# Fitting a nanobody to a SocA-like Panacea domain

How does a binder cover a surface where aromatic rings sit among lysines, arginines and glutamates? Rings offer nonpolar area to bury, while charges are costly to take out of water without a partner. This is the problem posed by the target, an antitoxin SocA-like Panacea domain-containing protein from unclassified Betaproteobacteria.

Target sequence: MPSHFEFEPEKALAVAAYLADRTGETMYTILKMIYVVDRLHLERYGRPVTGDDFIAMEQGACPSKIYDSMKALRGEHKKNWLPESERFLKVDPETFDVDVFDMPSLDVLSESDIECLDAVISALKRKGRWHIRRLAHDSAWKATDRNKPMDLITIAESLNDGAMVAKHLQERFQ

Starting nanobody: QVQLQESGGGLVQPGGSLRLSCAASGTAVRIDLMGWYRQAPGKERELVASIASEDEITYAESVEGRFTISRDNVKNTLYLQMNSLKPEDTAMYYCRDILDRSWGQGTQVTVSS

Computed backbone of the complex, before any changes:
Amino acid sequence: MPSHFEFEPEKALAVAAYLADRTGETMYTILKMIYVVDRLHLERYGRPVTGDDFIAMEQGACPSKIYDSMKALRGEHKKNWLPESERFLKVDPETFDVDVFDMPSLDVLSESDIECLDAVISALKRKGRWHIRRLAHDSAWKATDRNKPMDLITIAESLNDGAMVAKHLQERFQ
Amino acid sequence: QVQLQESGGGLVQPGGSLRLSCAASGTAVRIDLMGWYRQAPGKERELVASIASEDEITYAESVEGRFTISRDNVKNTLYLQMNSLKPEDTAMYYCRDILDRSWGQGTQVTVSS
Repeated sequence: MPSHFEFEPEKALAVAAYLADRTGETMYTILKMIYVVDRLHLERYGRPVTGDDFIAMEQGACPSKIYDSMKALRGEHKKNWLPESERFLKVDPETFDVDVFDMPSLDVLSESDIECLDAVISALKRKGRWHIRRLAHDSAWKATDRNKPMDLITIAESLNDGAMVAKHLQERFQ
Repeated sequence: QVQLQESGGGLVQPGGSLRLSCAASGTAVRIDLMGWYRQAPGKERELVASIASEDEITYAESVEGRFTISRDNVKNTLYLQMNSLKPEDTAMYYCRDILDRSWGQGTQVTVSS
């Protein structure tokens, strides 16, 4: 059994648009927020929101498929994993800001998904980009070689009630 | 707050080289995502090169193969090695911490015979 969740492309698009619309941040801040959202939802509800894989980059934990998609939206030759995202989002090639010029459907986002998104937006607005960056340099990131995949069980072990979440994931994927 | 100080600009002949430096300082400095930008007289500021990691570097098409961005995380210093300089490279060069959205004051590069 694989030890990770499946990537949810429609949720990932909705998440990216939701965060960009409400924050106006660069792609790099939004990527850190997505990690923190997925981690928070895993902590609270036993699953991520987007289901992306995370890479331990110098700049913090990074969702890999969404990162490639943001680079594609910026004009780089990368796979875009976000369905029809060019209809809704642009990444400014000079500033790296994520601009939302139309909102995709948010119907795929559950109440718990939105709860976690709003919590992370609030953390950004109250404590700043430094706080989000620090959250993305967590113990799971520190335990992973730079530019290598972060292990889902290790991420779970870094959480409040992490032993219980890790046991749940192990039972789910055995 | 990140503070950025560029140095290393100057007057150089076409075909010459310069190395720009950007020293970063502040209470919580990390040079995670950095960029060099330039602004020529009468033009808008443009991205020249950015670095997120040693494997995640981008260059403007006009400088690719001639310029090399690098950083030293011990010294908190960003570099731009500029080779095979052309008159069209003449500009004020700026260092930027992209995550913090902060800018340096700039250093002038003039390529003239």

All structures and shifts in binding here are computed predictions, not measurements. Residues are numbered sequentially along each chain, without an antibody numbering scheme.

## CDR3 and CDR2

Mutant 1 makes the CDR3 changes L99E and D100F. Binder Leu99 rests against target Tyr28, and binder Asp100 grazes target Trp130. Is the mutant predicted to bind more strongly than the starting design, or more weakly?

Result: More strongly, and it becomes the running best. Glu99 forms salt bridges with target Lys32 and Arg133, while Phe100 lies against target Arg129 and Trp130. Charge pairing and nonpolar burial may each help, but their shares cannot be separated.

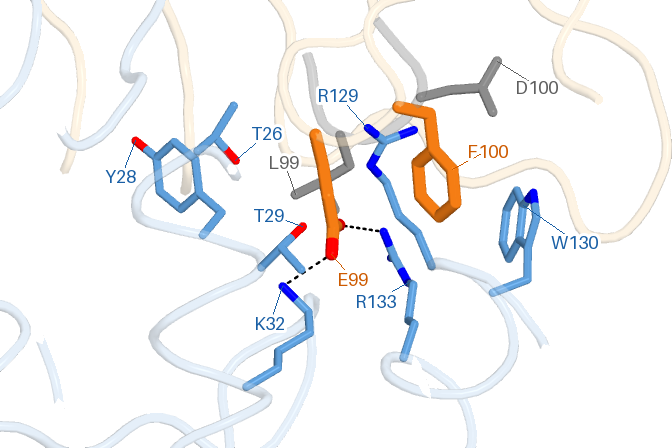
L99E and D100F, with old side chains gray and new ones orange, beside target Tyr28, Lys32, Arg129, Trp130 and Arg133 in blue. Dashes in these pictures mark polar contacts in a single prediction; the discussion ignores those that don't recur across predictions.

Mutant 2 combines E56Q and R96E. Binder Glu56 pairs with target Lys71, and binder Arg96 hydrogen-bonds to the backbone of target Thr95. Would this be a gain or a loss for predicted binding?

Result: A large loss, with no reliable placement of the binder. Neutralizing the acid and reversing the arginine's charge probably disrupt those interactions, though either change could dominate.

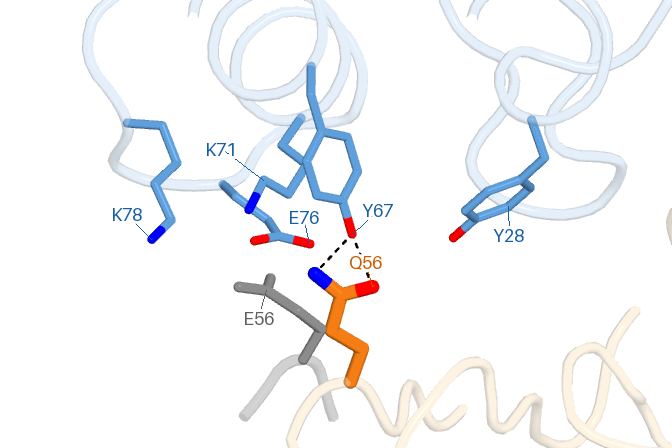
E56Q near target Tyr67, Lys71, Glu76 and Lys78.

Mutant 3 carries T58Y and F100R. Binder Thr58 just reaches target Arg74 and Glu76, while binder Phe100 covers target Arg129 and Trp130. Would the modelled complex be more or less stable?

Result: Much less stable. Tyr58 finds no lasting partner, and Arg100 keeps only target Trp130. A positive charge among the target's arginines is a plausible cost.

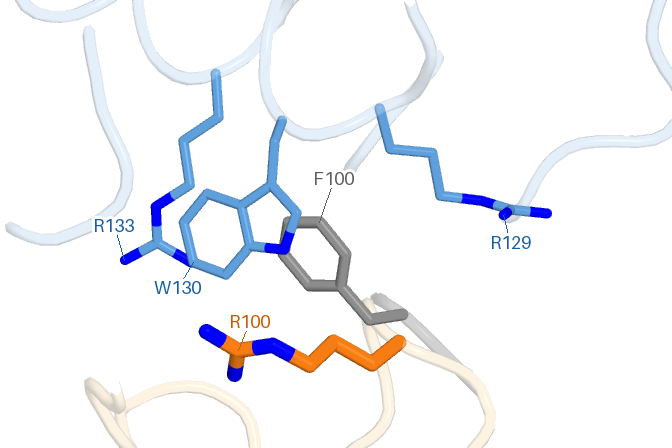
F100R beside target Arg129, Trp130 and Arg133.

Mutant 4 introduces I98W and F100K. Binder Ile98 nestles against target Tyr28 and Phe96, and binder Phe100 against target Arg129 and Trp130. Is any binding penalty predicted?

Result: Yes, a heavy one, and the docking is too uncertain to assign contacts. Tryptophan may crowd the target's rings, and lysine may be repelled by its arginines.

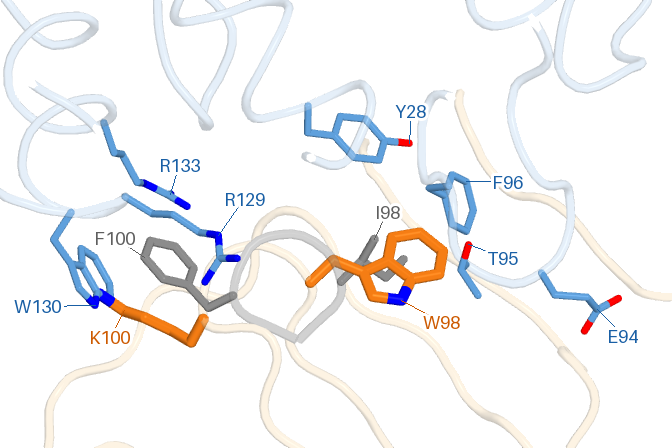
I98W and F100K, laid onto the earlier design's pose, near target Tyr28, Phe96, Arg129 and Trp130.

Mutant 5 pairs A52V with R96N. Binder Ala52 touches target Tyr28, and binder Arg96 bonds to the backbone of target Thr95. Is the pair predicted to be harmful or helpful?

Result: Very harmful, apparently, and no dependable binding arrangement emerges. Asparagine may be too short to reach that backbone; valine's own effect is unknown.

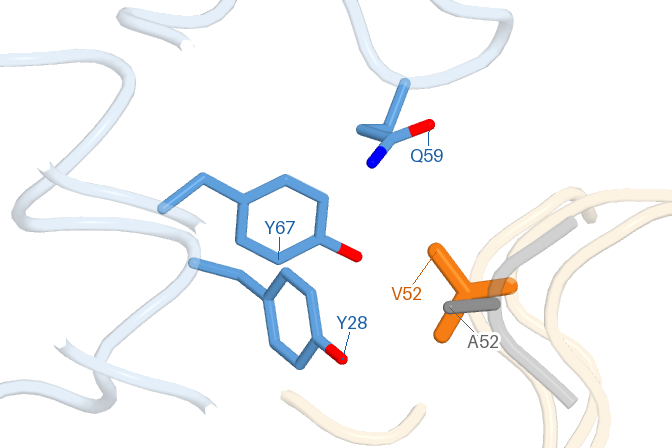
A52V near target Tyr28, Gln59 and Tyr67.

Mutant 6 makes the single change A52D, replacing the methyl group that meets target Tyr28. Which better describes it in the prediction: a stronger binder than the running best, or a weaker one?

Result: A stronger binder, so A52D is carried forward. Asp52 hydrogen-bonds to target Tyr67 and forms a salt bridge with target Lys71. Nearby, binder Ser53 gains a hydrogen bond to target Gln59, and binder Glu56 pairs with target Lys78. A short acid seems well matched to the hydroxyl and amine waiting here.

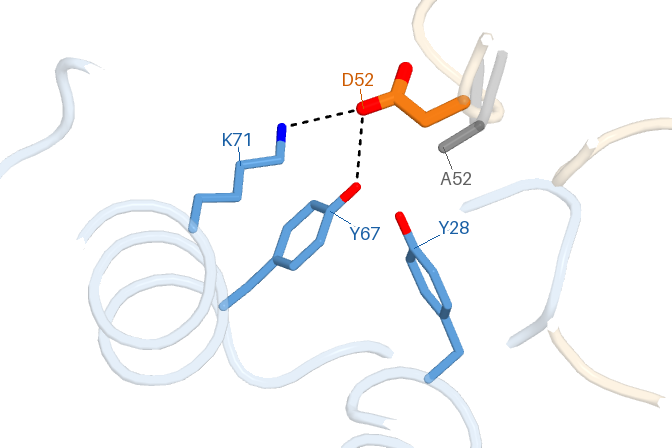
A52D beside target Tyr28, Tyr67 and Lys71.

## CDR1 and its neighboring loops

Mutant 7 carries L33Y and I98V. Binder Leu33 contacts target Tyr28 and Gln59, and binder Ile98 contacts target Tyr28 and Phe96. Should we expect a gain or a loss in binding?

Result: A large predicted loss, with no trustworthy pose to inspect. Enlarging one side chain while trimming the other may spoil their shared fit around target Tyr28.

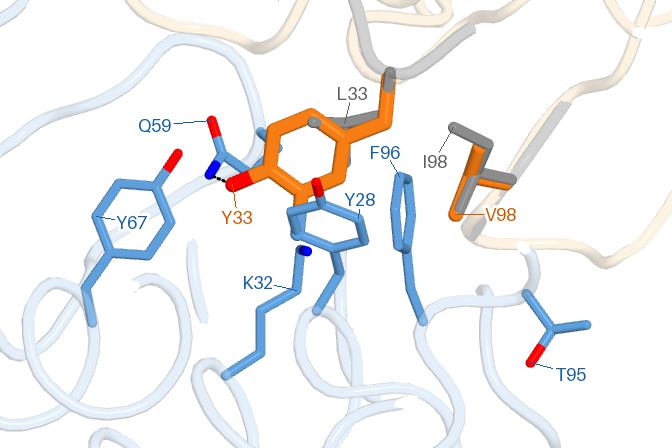
L33Y and I98V near target Tyr28, Gln59 and Phe96.

Mutant 8 combines R30G and F100D. Binder Arg30 pairs with target Glu58 and leans on target Arg133 despite their like charges; binder Phe100 meets target Arg129, Trp130 and Arg133. With these changes, would the computed complex be more or less stable?

Result: Far less stable. Gly30 only brushes target Arg133, while Asp100 touches and hydrogen-bonds to target Trp130. That bond probably cannot repay the lost salt bridge and nonpolar surface.

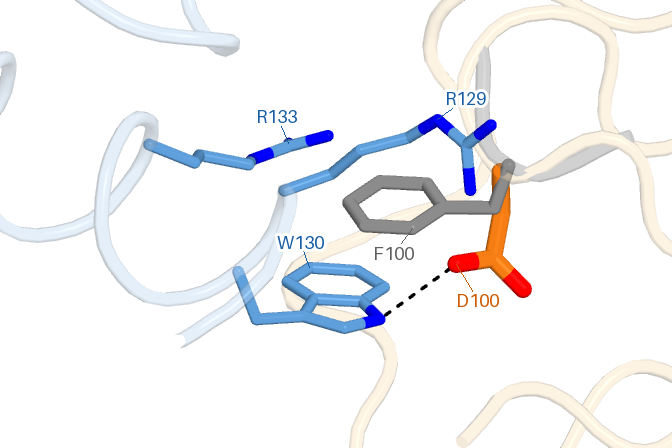
F100D beside target Arg129, Trp130 and Arg133.

Mutant 9 makes the change I31M, where binder Ile31 has no persistent contact with the target. Does the prediction show any binding penalty?

Result: None to speak of, and no bonus either, so the running best keeps Ile31. Some surrounding contacts shift, but Met31 also stays unengaged, which likely explains the indifference.

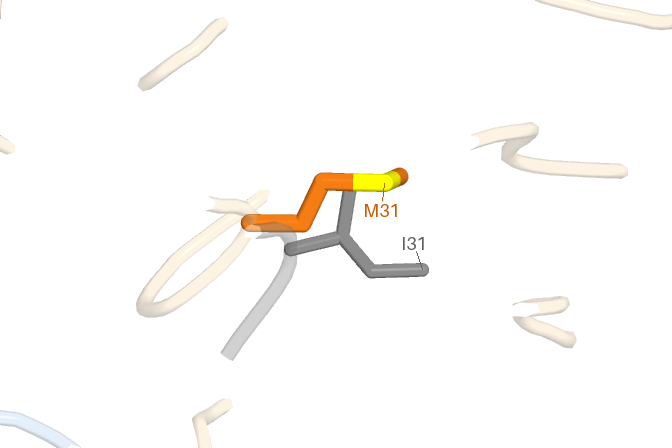
I31M, with no target residue close enough to be drawn.

Mutant 10 introduces E56D and F100L. Binder Glu56 pairs with target Lys71 and Lys78, close to target Glu76, while binder Phe100 rests on target Arg129, Trp130 and Arg133. Are these changes harmful or helpful to predicted binding?

Result: Helpful, apparently, and both enter the running best. Asp56 and Leu100 keep their predecessors' partners, so those contacts do not explain the gain. Elsewhere, binder Arg30 gains a hydrogen bond to target His137, and binder Asp32 loses its salt bridge to target Arg133. The smaller side chains may let the binder settle differently, but neither earns the credit alone.

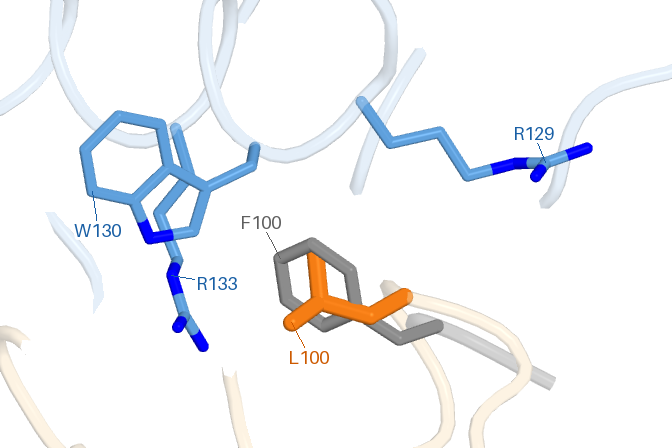
F100L beside target Arg129, Trp130 and Arg133.

Mutant 11 carries R30L alone. Binder Arg30 now engages the backbone and carboxylate of target Glu58, hydrogen-bonds to target His137 and lies along target Arg133. Is the mutant modelled as a stronger binder or a weaker one?

Result: A much weaker one. Leu30 touches target Gln59 and Arg133, but its side chain offers neither charge nor hydrogen bonds. Arginine's polar tip therefore seems to matter beyond the space it fills.

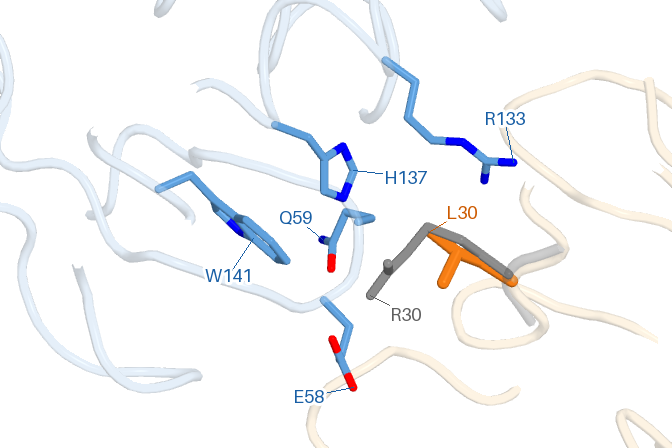
R30L near target Glu58, Gln59, Arg133 and His137.

## CDR2 and the adjoining surface

Mutant 12 makes the change D52Y, at the binder aspartate that links target Tyr67 and Lys71. Would that be a gain or a loss for computed binding?

Result: A loss. Tyr52 spreads over target Tyr28, Met57 and Gln59, with a hydrogen bond to target Lys32 and a backbone hydrogen bond to target Gln59. This broader contact appears to be worth less than the acid's specific pairing.

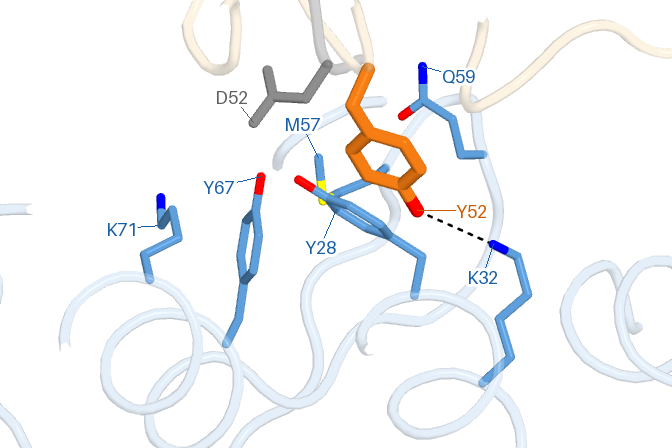
D52Y among target Tyr28, Lys32, Met57, Gln59, Tyr67 and Lys71.

Mutant 13 combines S50G and D56Q. Binder Ser50 abuts target Phe96, and binder Asp56 pairs with target Lys71 and Lys78. If these changes go in, is the predicted complex more or less stable?

Result: Much less stable, and the binder's position becomes uncertain. Glutamine at position 56 again accompanies a steep drop, suggesting that the charge matters, although glycine may also loosen the packing.

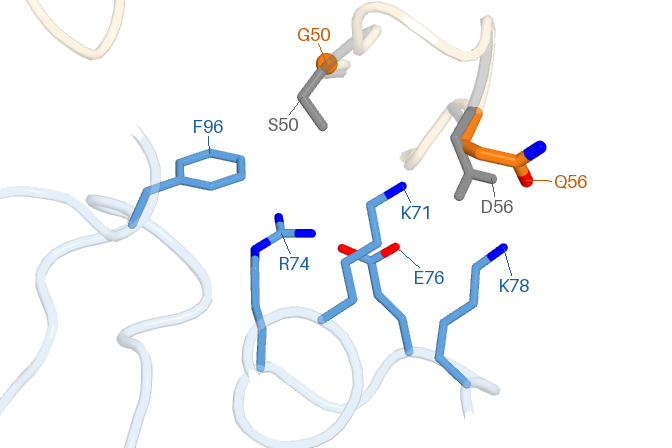
D56Q and S50G, laid onto the earlier design's pose, near target Lys71, Lys78 and Phe96.

Mutant 14 carries D32S and S50N. Binder Asp32 touches target Gln59 and the like-charged target Glu58, while binder Ser50 meets target Phe96. Is a binding penalty expected?

Result: Yes, a penalty is predicted. Ser32 hydrogen-bonds to target Arg133 and Asn50 stays on target Phe96, but binder Arg30 loses its hydrogen bonds to target His137 and the backbone of target Glu58. That disturbance may outweigh any relief of repulsion.

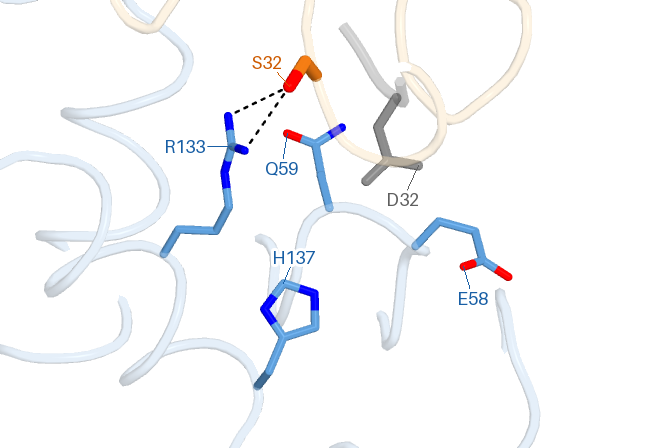
D32S near target Glu58, Gln59, Arg133 and His137.

Mutant 15 introduces D52P, replacing the carboxylate that engages target Tyr67 and Lys71. Is it harmful or helpful in the prediction?

Result: Very harmful, apparently. Pro52 touches target Tyr28, as alanine did, and gives up the acid's polar interactions. Their loss is the likely cost, perhaps compounded by proline's rigid backbone.

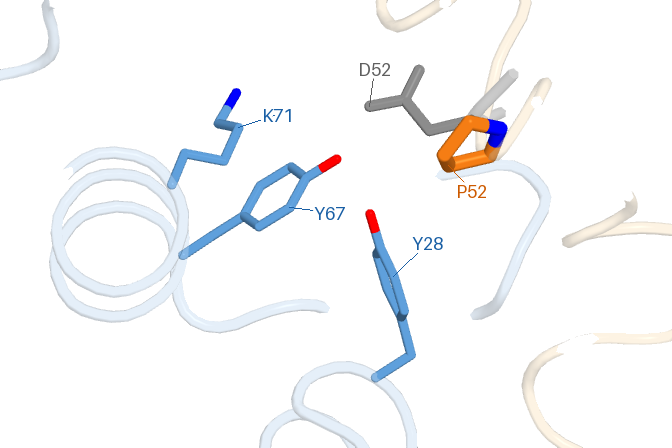
D52P beside target Tyr28, Tyr67 and Lys71.

## The base of CDR3

Mutant 16 makes the change R96A, where binder Arg96 hydrogen-bonds to the backbone of target Thr95. Is it predicted to be a stronger binder than the running best, or a weaker one?

Result: A far weaker one. Ala96 makes no sustained contact, and binder Arg30 loses its bond to target His137. With the earlier glutamate and asparagine mutants, this suggests that arginine's reach and charge help seat the binder. The backbone bond may not be the whole explanation, since mutant 9 loses it without evident cost.

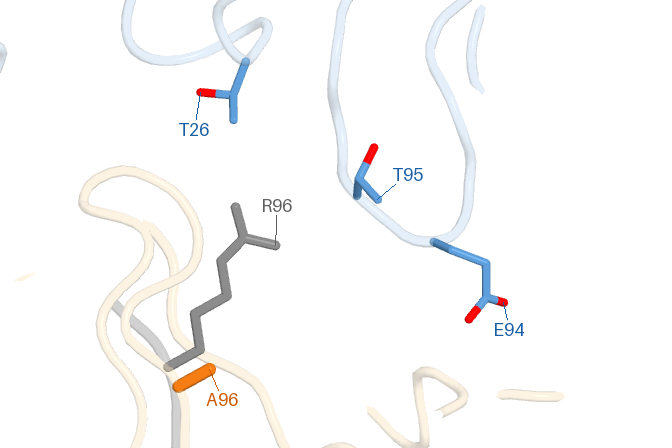
R96A near target Thr26, Glu94 and Thr95.

## The whole interface

The best design overall is mutant 10. It differs from the start by A52D, E56D, L99E and D100L, and is predicted to bind far better, with a confidently modelled interface.

Final sequence: QVQLQESGGGLVQPGGSLRLSCAASGTAVRIDLMGWYRQAPGKERELVASIDSEDDITYAESVEGRFTISRDNVKNTLYLQMNSLKPEDTAMYYCRDIELRSWGQGTQVTVSS

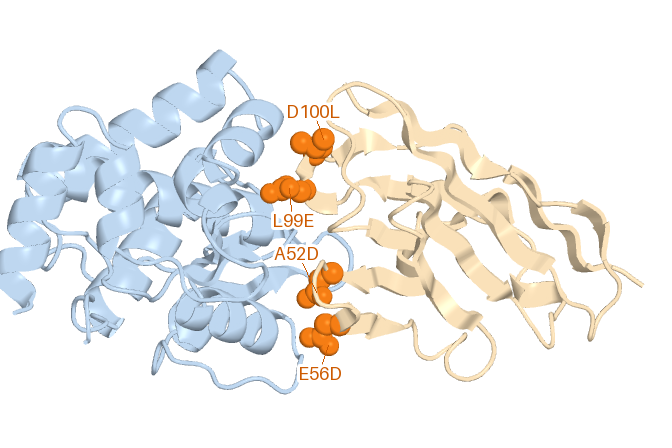
The final complex, with the target pale blue, the binder pale orange and the side chains that differ from the start as orange spheres.

The predictions favor acids facing the target's lysines: binder Asp52 at target Lys71 and Tyr67, binder Asp56 at target Lys71 and Lys78, and binder Glu99 at target Lys32. Of these, only Asp52 is tested in isolation. At binder position 100, they favor a nonpolar side chain, leucine or phenylalanine, against target Trp130 and its flanking arginines, though that evidence comes from paired changes.

They also favor keeping binder Arg30 and Arg96, each very costly to replace on its own. Less directly, they support binder Leu33 and Ile98 around target Tyr28, while binder position 31 accepts methionine as readily as isoleucine. On this evidence, avoid charge at binder position 100, neutral replacements for the acids at 52 and 56, and trading a well-placed polar interaction for packing alone.